Scientist: A loop tyrosine, surrounded by binder side chains, marks this site on the self-protective colicin-like immunity protein from Pasteurella.

The target is: MVTPLIQFAIDFDKGKVSAFDFSDQYLDMWNSGDKTIGKHDKETGLVAAKIRSACDDYYPGDNYMIDENQFREEVRQYLSEINH

The starting nanobody is: QVQLVESGGGLVQAGGSLRLSCAASGSTDGIRGMGWYRQAPGKERELVAAITYGGTTKYADSVKGRFTISRDNAKNTVYLQMNSLKPEDTAVYYCNFRKFLLGGGRRSIEEYWGKGTPVTVSS

Modelled complex:
Amino acid sequence: MVTPLIQFAIDFDKGKVSAFDFSDQYLDMWNSGDKTIGKHDKETGLVAAKIRSACDDYYPGDNYMIDENQFREEVRQYLSEINH
Amino acid sequence: QVQLVESGGGLVQAGGSLRLSCAASGSTDGIRGMGWYRQAPGKERELVAAITYGGTTKYADSVKGRFTISRDNAKNTVYLQMNSLKPEDTAVYYCNFRKFLLGGGRRSIEEYWGKGTPVTVSS
């Protein structure tokens, strides 16, 4: 079963939302959403948390942070860890 | 609202080593990127090394293999281990932190600078 956070990441991977909008809204959903994600599905919860951490490392135009290509590749890689 | 304090600078002979530290205090929630710049007399400030919250690192070509950046997130501290120092590494070294400003709207990023710690490498 795909959770709202994972579905949002799938939409991002398909190019439906910009990297900044995705990262910003993902963090907002994480901070205000149901913290029981992964209680019954540990793999999905771990992937959602890895994507959360990638969002912490991305900000457009910042030369310290990961760039958009690396950010997209990390999210794609994490999504591949689960069947979706 | 974030104060950064560098330490560990000084005078060292070529071939020697130094370890710089930079600790943040104040409103430290939201600190993400950490890094080091340096500025030699009469030159532009240049990025030396940076590290993301997740541990991804970047280095200037001139320091690769000699310098190592690391961080302790529990202490809000970044370190720069400088080995095989050369006279051209002589500069004032500044730490620089990126902080996310969190809220219900679109996040933004702020930049904080330390006062600098001088490093002199003698031949």

Colleague: That is target Tyr64, numbering sequentially along each chain rather than by an antibody scheme. Binder Tyr37, Leu47, Ala50 and Asn96 surround it, and the wider site is rich in aspartates. All structures and binding effects here are computed, not measured.

Scientist: Each trial edits the best design so far, the parent. Assume G33S/R106K/S108K is introduced. Is binding predicted to drop?

Colleague: Yes, it's predicted to drop sharply. In the parent, binder Arg106 rests against target Phe20 and forms salt bridges with Asp21 and Asp24, while binder Gly33 and Ser108 only graze the target. The variant has no reliable placement, and no single edit can be blamed.

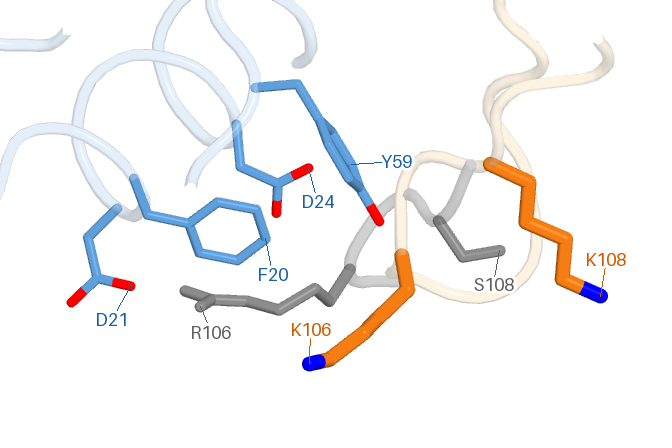
R106K and S108K near target Phe20, Asp21, Asp24 and Tyr59, with old side chains gray, new ones orange and target residues blue. Each close-up shows one of several predicted models, with close polar atoms joined by dashes; a bond that most other predictions lack is treated as absent in the text.

Scientist: Say what R32A/G35A/R106W does to the interaction.

Colleague: It greatly loosens the predicted interaction. Binder Arg32 pairs with target Asp56, so replacing it and binder Arg106 removes charges facing acidic patches. That may explain the loss, though binder Gly35, beside target Tyr64, also changes, and the new pose is uncertain.

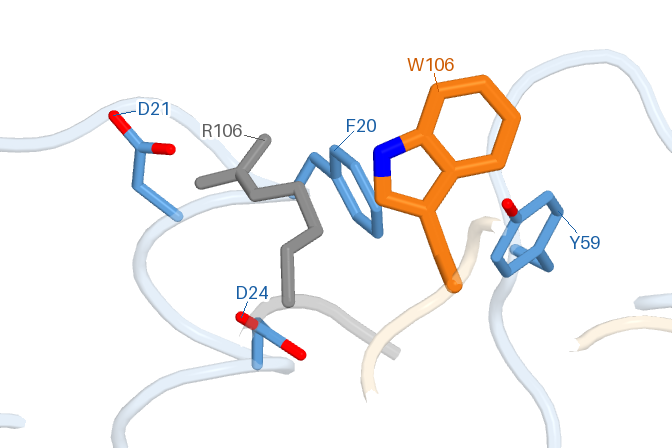
R106W near target Phe20, Asp21 and Asp24, with the variant laid onto the parent's pose.

Scientist: Is the K58E variant expected to bind less well than the parent?

Colleague: Yes, much weaker binding is predicted. Lys58, in the binder's CDR2 loop, hydrogen-bonds to the backbone of target Asn63 and Met65. Glutamate cannot donate those bonds, which may be why no convincing complex emerges.

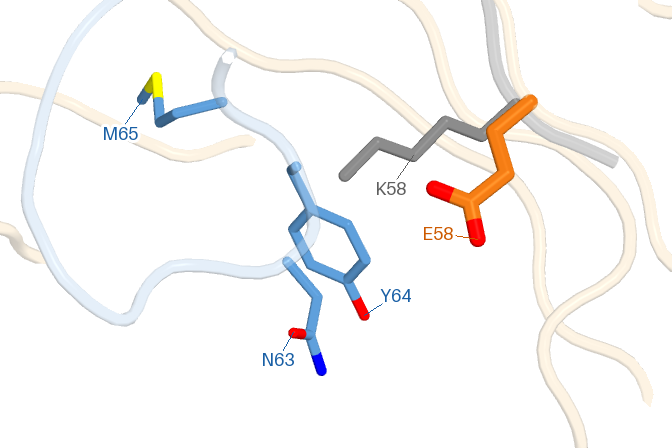
K58E beside target Asn63, Tyr64 and Met65.

Scientist: Assume A50M/K58G/R106K goes in. Does predicted binding drop?

Colleague: Yes, it's predicted to drop, with no dependable pose. Glycine forfeits binder Lys58's hydrogen bonds, methionine may crowd target Tyr64, and lysine shortens the reach of binder position 106. Their effects can't be separated.

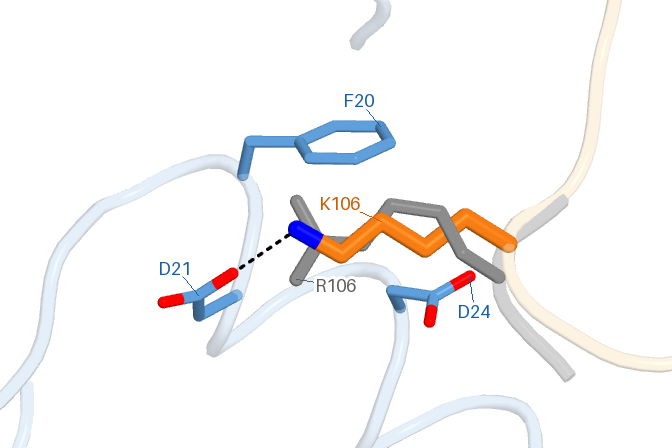
R106K beside target Phe20, Asp21 and Asp24.

Scientist: What does Y53F do to the interaction?

Colleague: It's predicted to tighten it, and this becomes the parent. Binder residue 53 keeps its backbone hydrogen bond to target Asp57 and, without the hydroxyl, now leans against Asp56. That closer fit may account for the gain.

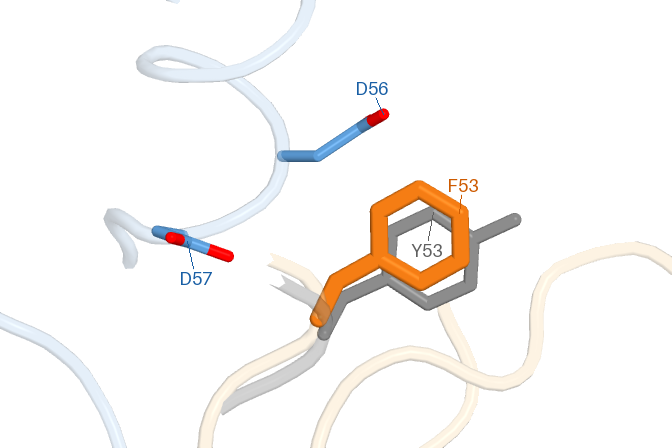
Y53F beside target Asp56 and Asp57.

Scientist: Would the F100Y variant be predicted to bind less well?

Colleague: Yes, far weaker binding is expected. Phe100, in the binder's CDR3, nestles among target Asp56, Tyr59 and Met65. An added hydroxyl may be awkward to accommodate there, but the variant's placement is too uncertain to tell.

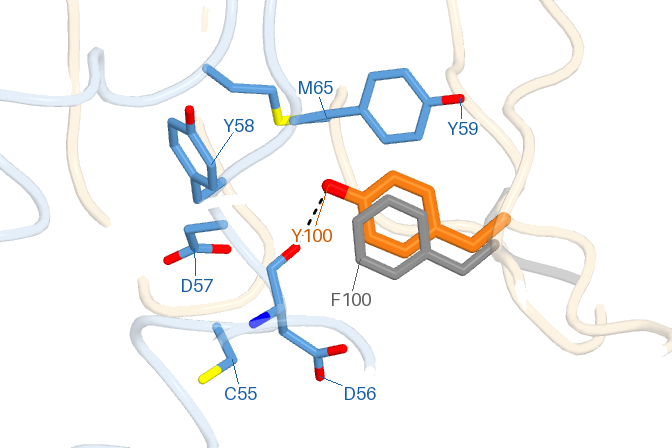
F100Y among target Asp56, Tyr59 and Met65.

Scientist: Suppose G54N is introduced. Is binding predicted to fall?

Colleague: No, it's predicted to rise greatly, and the edit carries forward. Binder Gly54 offers only a backbone hydrogen bond to target Asp57. Asparagine keeps that and adds side-chain bonds to target Ser53 and Asp57. These probably outweigh binder Arg107's lost packing against target Phe20 and Ser23.

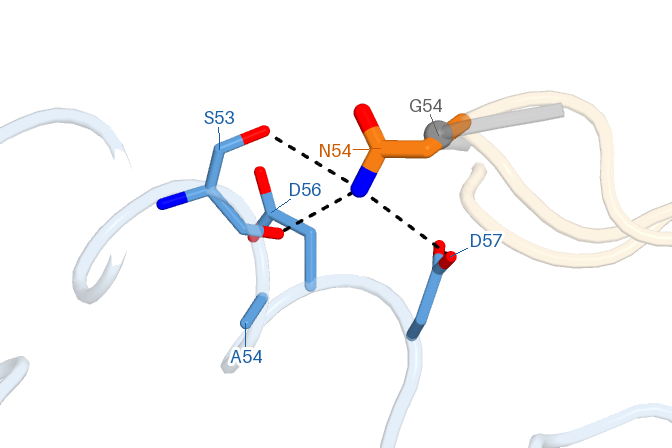
G54N beside target Ser53 and Asp57.

Scientist: Say what R107K does.

Colleague: Nothing notable; the predicted interaction holds, and the parent stays. Lysine loses binder Arg107's salt bridge to target Asp24 and hydrogen bond to Ser23. It still lies against target Tyr59 and bonds to the backbone of Cys55 and Tyr58, which apparently suffices.

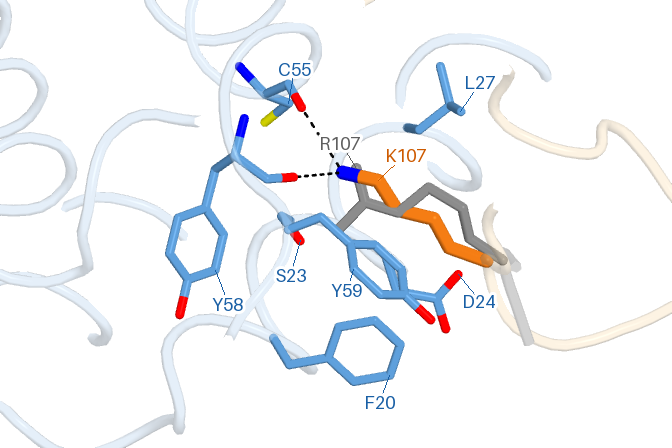
R107K among target Ser23, Asp24, Cys55, Tyr58 and Tyr59.

Scientist: Is weaker binding expected from T56R?

Colleague: No, comparable binding is predicted, so the parent stands. Like binder Thr56, arginine touches target Ile66, and it adds a salt bridge to Glu74. The cost of stripping water from those charges may offset their attraction.

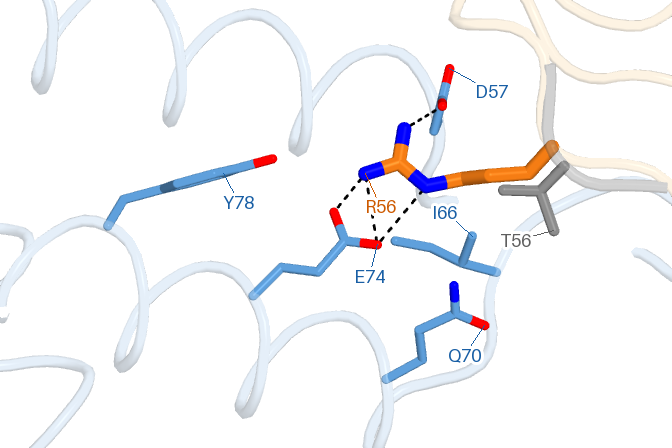
T56R near target Ile66 and Glu74.

Scientist: Assume S108T is made. Is binding predicted to drop?

Colleague: No, it's predicted to stay level, and the parent is unchanged. Either binder residue merely brushes target Tyr59, so the extra methyl seems to have little to engage.

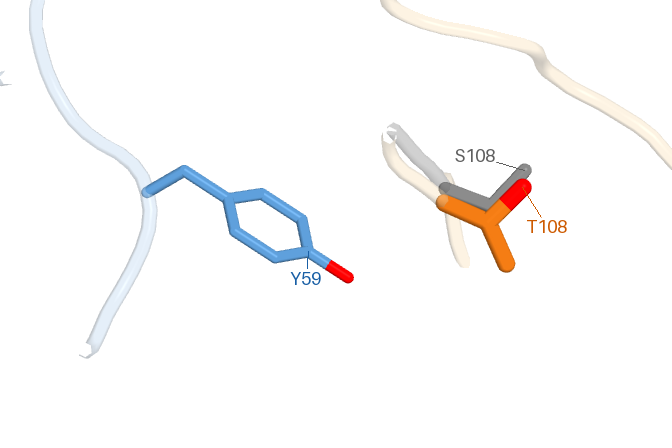
S108T beside target Tyr59.

Scientist: What does F100Y/R107K/I109K do to the interaction?

Colleague: It's predicted to loosen it. Binder Tyr100 hydrogen-bonds to target Asp62, and binder Lys109 forms a salt bridge with the same residue. However, binder position 107 loses its polar contacts, and Arg98 loses packing against target Asp62 and Met65. The losses may outweigh the gains, with no single edit clearly responsible.

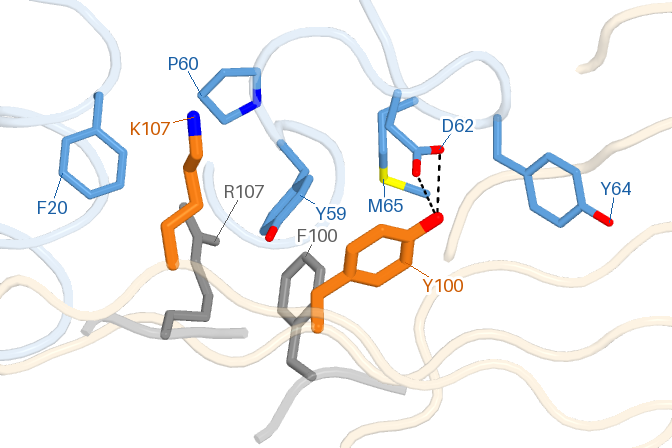
R107K and F100Y near target Phe20, Tyr59 and Asp62, with the parent laid onto the new pose.

Scientist: Would the R98S variant be predicted to bind less well than the parent?

Colleague: Yes, much weaker binding is expected, with no trustworthy pose. Binder Arg98 pairs with target Asp62, hydrogen-bonds to Asn63 and lies along Tyr64 and Met65. Short, neutral serine presumably cannot hold that loop.

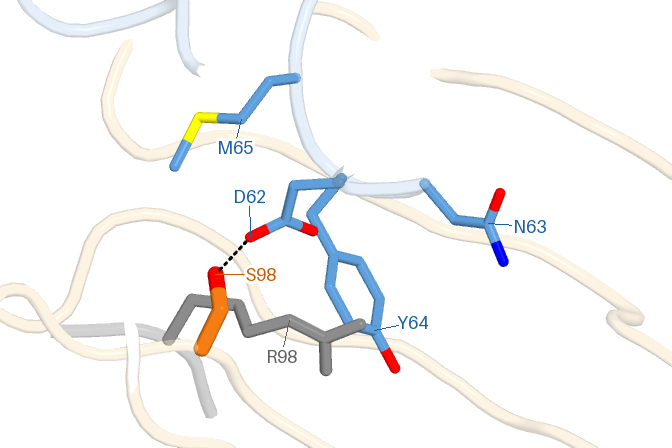
R98S beside target Asp62, Asn63, Tyr64 and Met65.

Scientist: Assume I109K is introduced alone. Does predicted binding drop?

Colleague: Yes, it's predicted to drop steeply. Yet lysine preserves binder Ile109's packing against target Tyr59 and Asp62, and adds a salt bridge to the latter. The contacts don't explain this result.

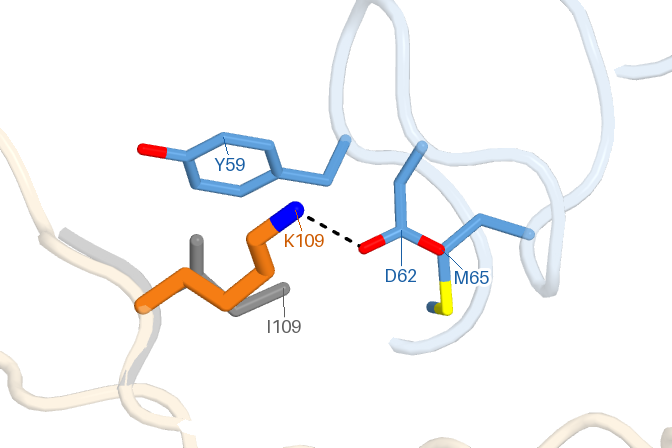
I109K beside target Tyr59 and Asp62.

Scientist: Say what R106V does to the interaction.

Colleague: It loosens the modelled interaction. Valine still touches target Phe20 but loses the salt bridges to Asp21 and Asp24, and binder Arg107 also loses its bridge to target Asp24. Hydrophobic contact alone seems a poor substitute on this acidic helix.

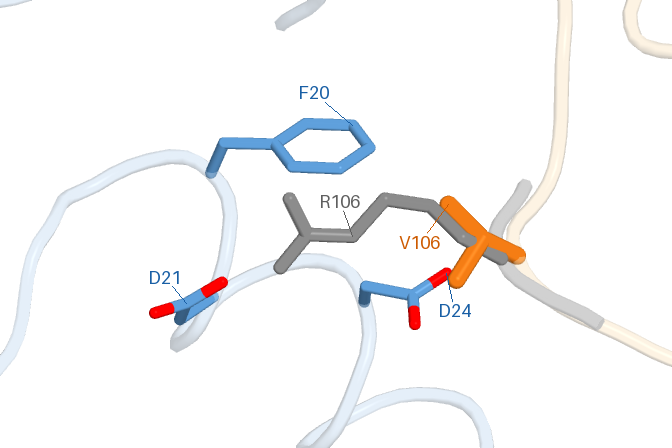
R106V beside target Phe20, Asp21 and Asp24.

Scientist: Is the T52V variant expected to bind less well?

Colleague: Yes, far weaker binding is predicted, and the pose becomes unreliable. Binder Thr52 sits against target Asp57 and Met65, hydrogen-bonding to the aspartate. Valine has nearly the same shape but no hydroxyl, suggesting that bond matters.

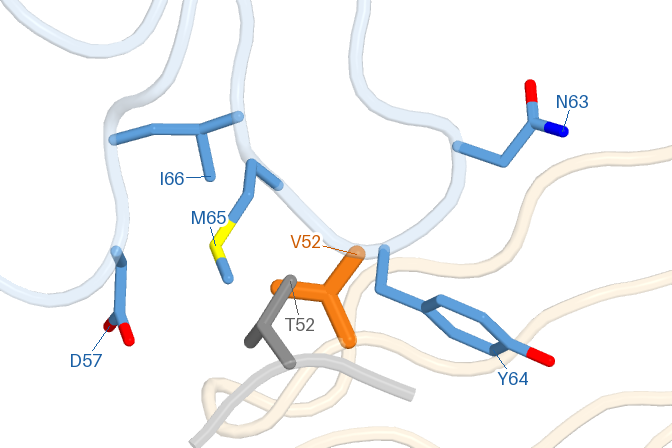
T52V near target Asp57 and Met65.

Scientist: Suppose A50W goes in. Is binding predicted to fall?

Colleague: Yes, a large fall is predicted. Tryptophan keeps binder Ala50's contact with target Tyr64 and adds a hydrogen bond to its backbone. But binder Thr52 and Lys58 lose contacts with target Met65, and binder Thr56 leaves target Ile66. The bulky ring probably displaces its neighbours.

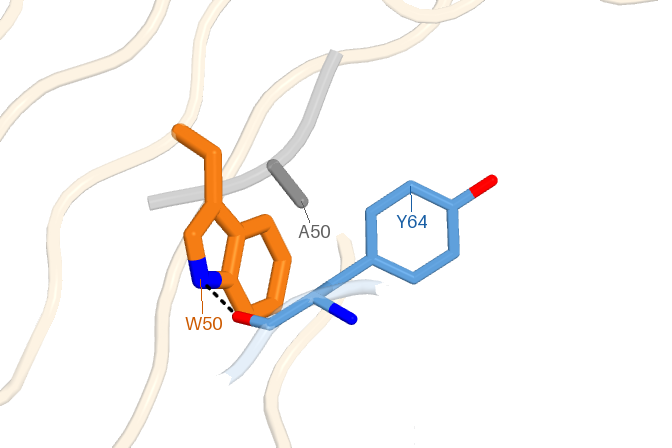
A50W beside target Tyr64.

Scientist: What does R32Q/T52E/R98W do?

Colleague: It greatly loosens the predicted interaction, leaving no credible pose. The binder loses its arginine partners for target Asp56 and Asp62, and gains a negative charge where it meets target Asp57. Any of these could hurt.

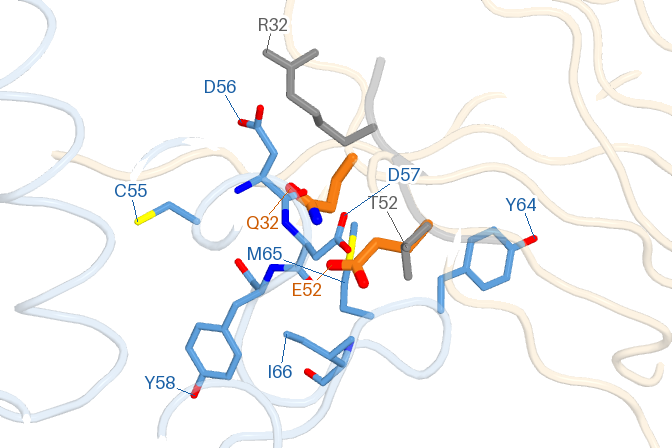
T52E and R32Q near target Asp56, Asp57 and Met65, with the variant laid onto the parent's pose.

Scientist: Would the T56R/S108T/I109K variant be expected to bind less well than the parent?

Colleague: No, better binding is predicted, and all three edits are kept. Binder Arg56 now bridges to target Asp57 as well as Glu74, binder Lys109 pairs with target Asp62, and binder Thr108 still skims target Tyr59. Elsewhere, binder Leu102 meets target Leu27, while binder Phe53 loses its contacts. Separately these edits are neutral or strongly unfavorable, so the gain appears to depend on their combination, perhaps through a shifted fit.

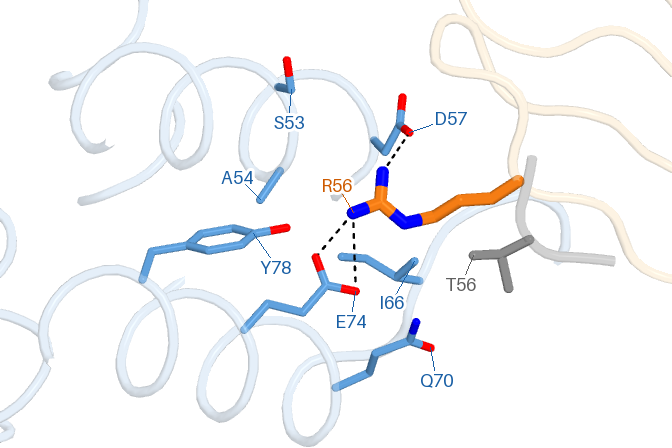
T56R near target Asp57, Ile66 and Glu74.

Scientist: Which design comes out best overall?

Colleague: The one carrying Y53F/G54N/T56R/S108T/I109K. It is predicted to bind far better than the start, with a confidently modelled interface.

Its sequence is: QVQLVESGGGLVQAGGSLRLSCAASGSTDGIRGMGWYRQAPGKERELVAAITFNGRTKYADSVKGRFTISRDNAKNTVYLQMNSLKPEDTAVYYCNFRKFLLGGGRRTKEEYWGKGTPVTVSS

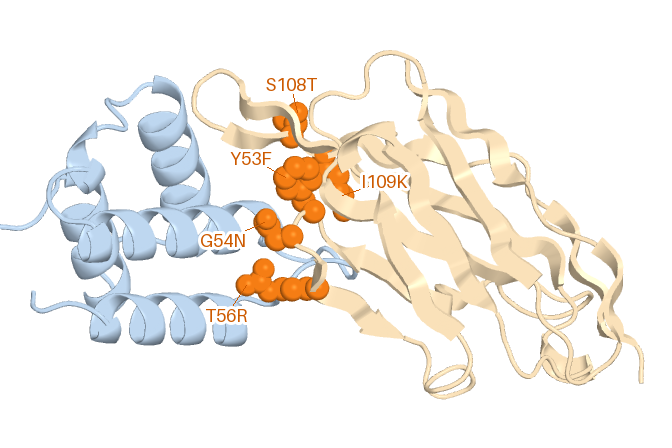
The whole final complex, target pale blue and binder pale orange, with side chains that differ from the start as orange spheres.

Scientist: What does this target want from a binder?

Colleague: The predictions favor hydrogen-bond donors and well-placed positive charges. In CDR2, that means Thr52 and Asn54 at target Asp57, and binder Lys58 at the target loop's backbone. In CDR3, it means Arg98 at target Asp62 and binder Arg106 at target Asp21 and Asp24, while binder position 107 accepts arginine or lysine. They also favor phenylalanine over tyrosine at binder positions 53 and 100, and small Ala50 against target Tyr64.

They argue against bulk at binder position 50, an acid at 58, losing the hydroxyl at 52, and short neutral replacements at 98 or 106. An extra salt bridge is no guarantee: binder Arg56 and Lys109 are favored only in combination, alongside Thr108.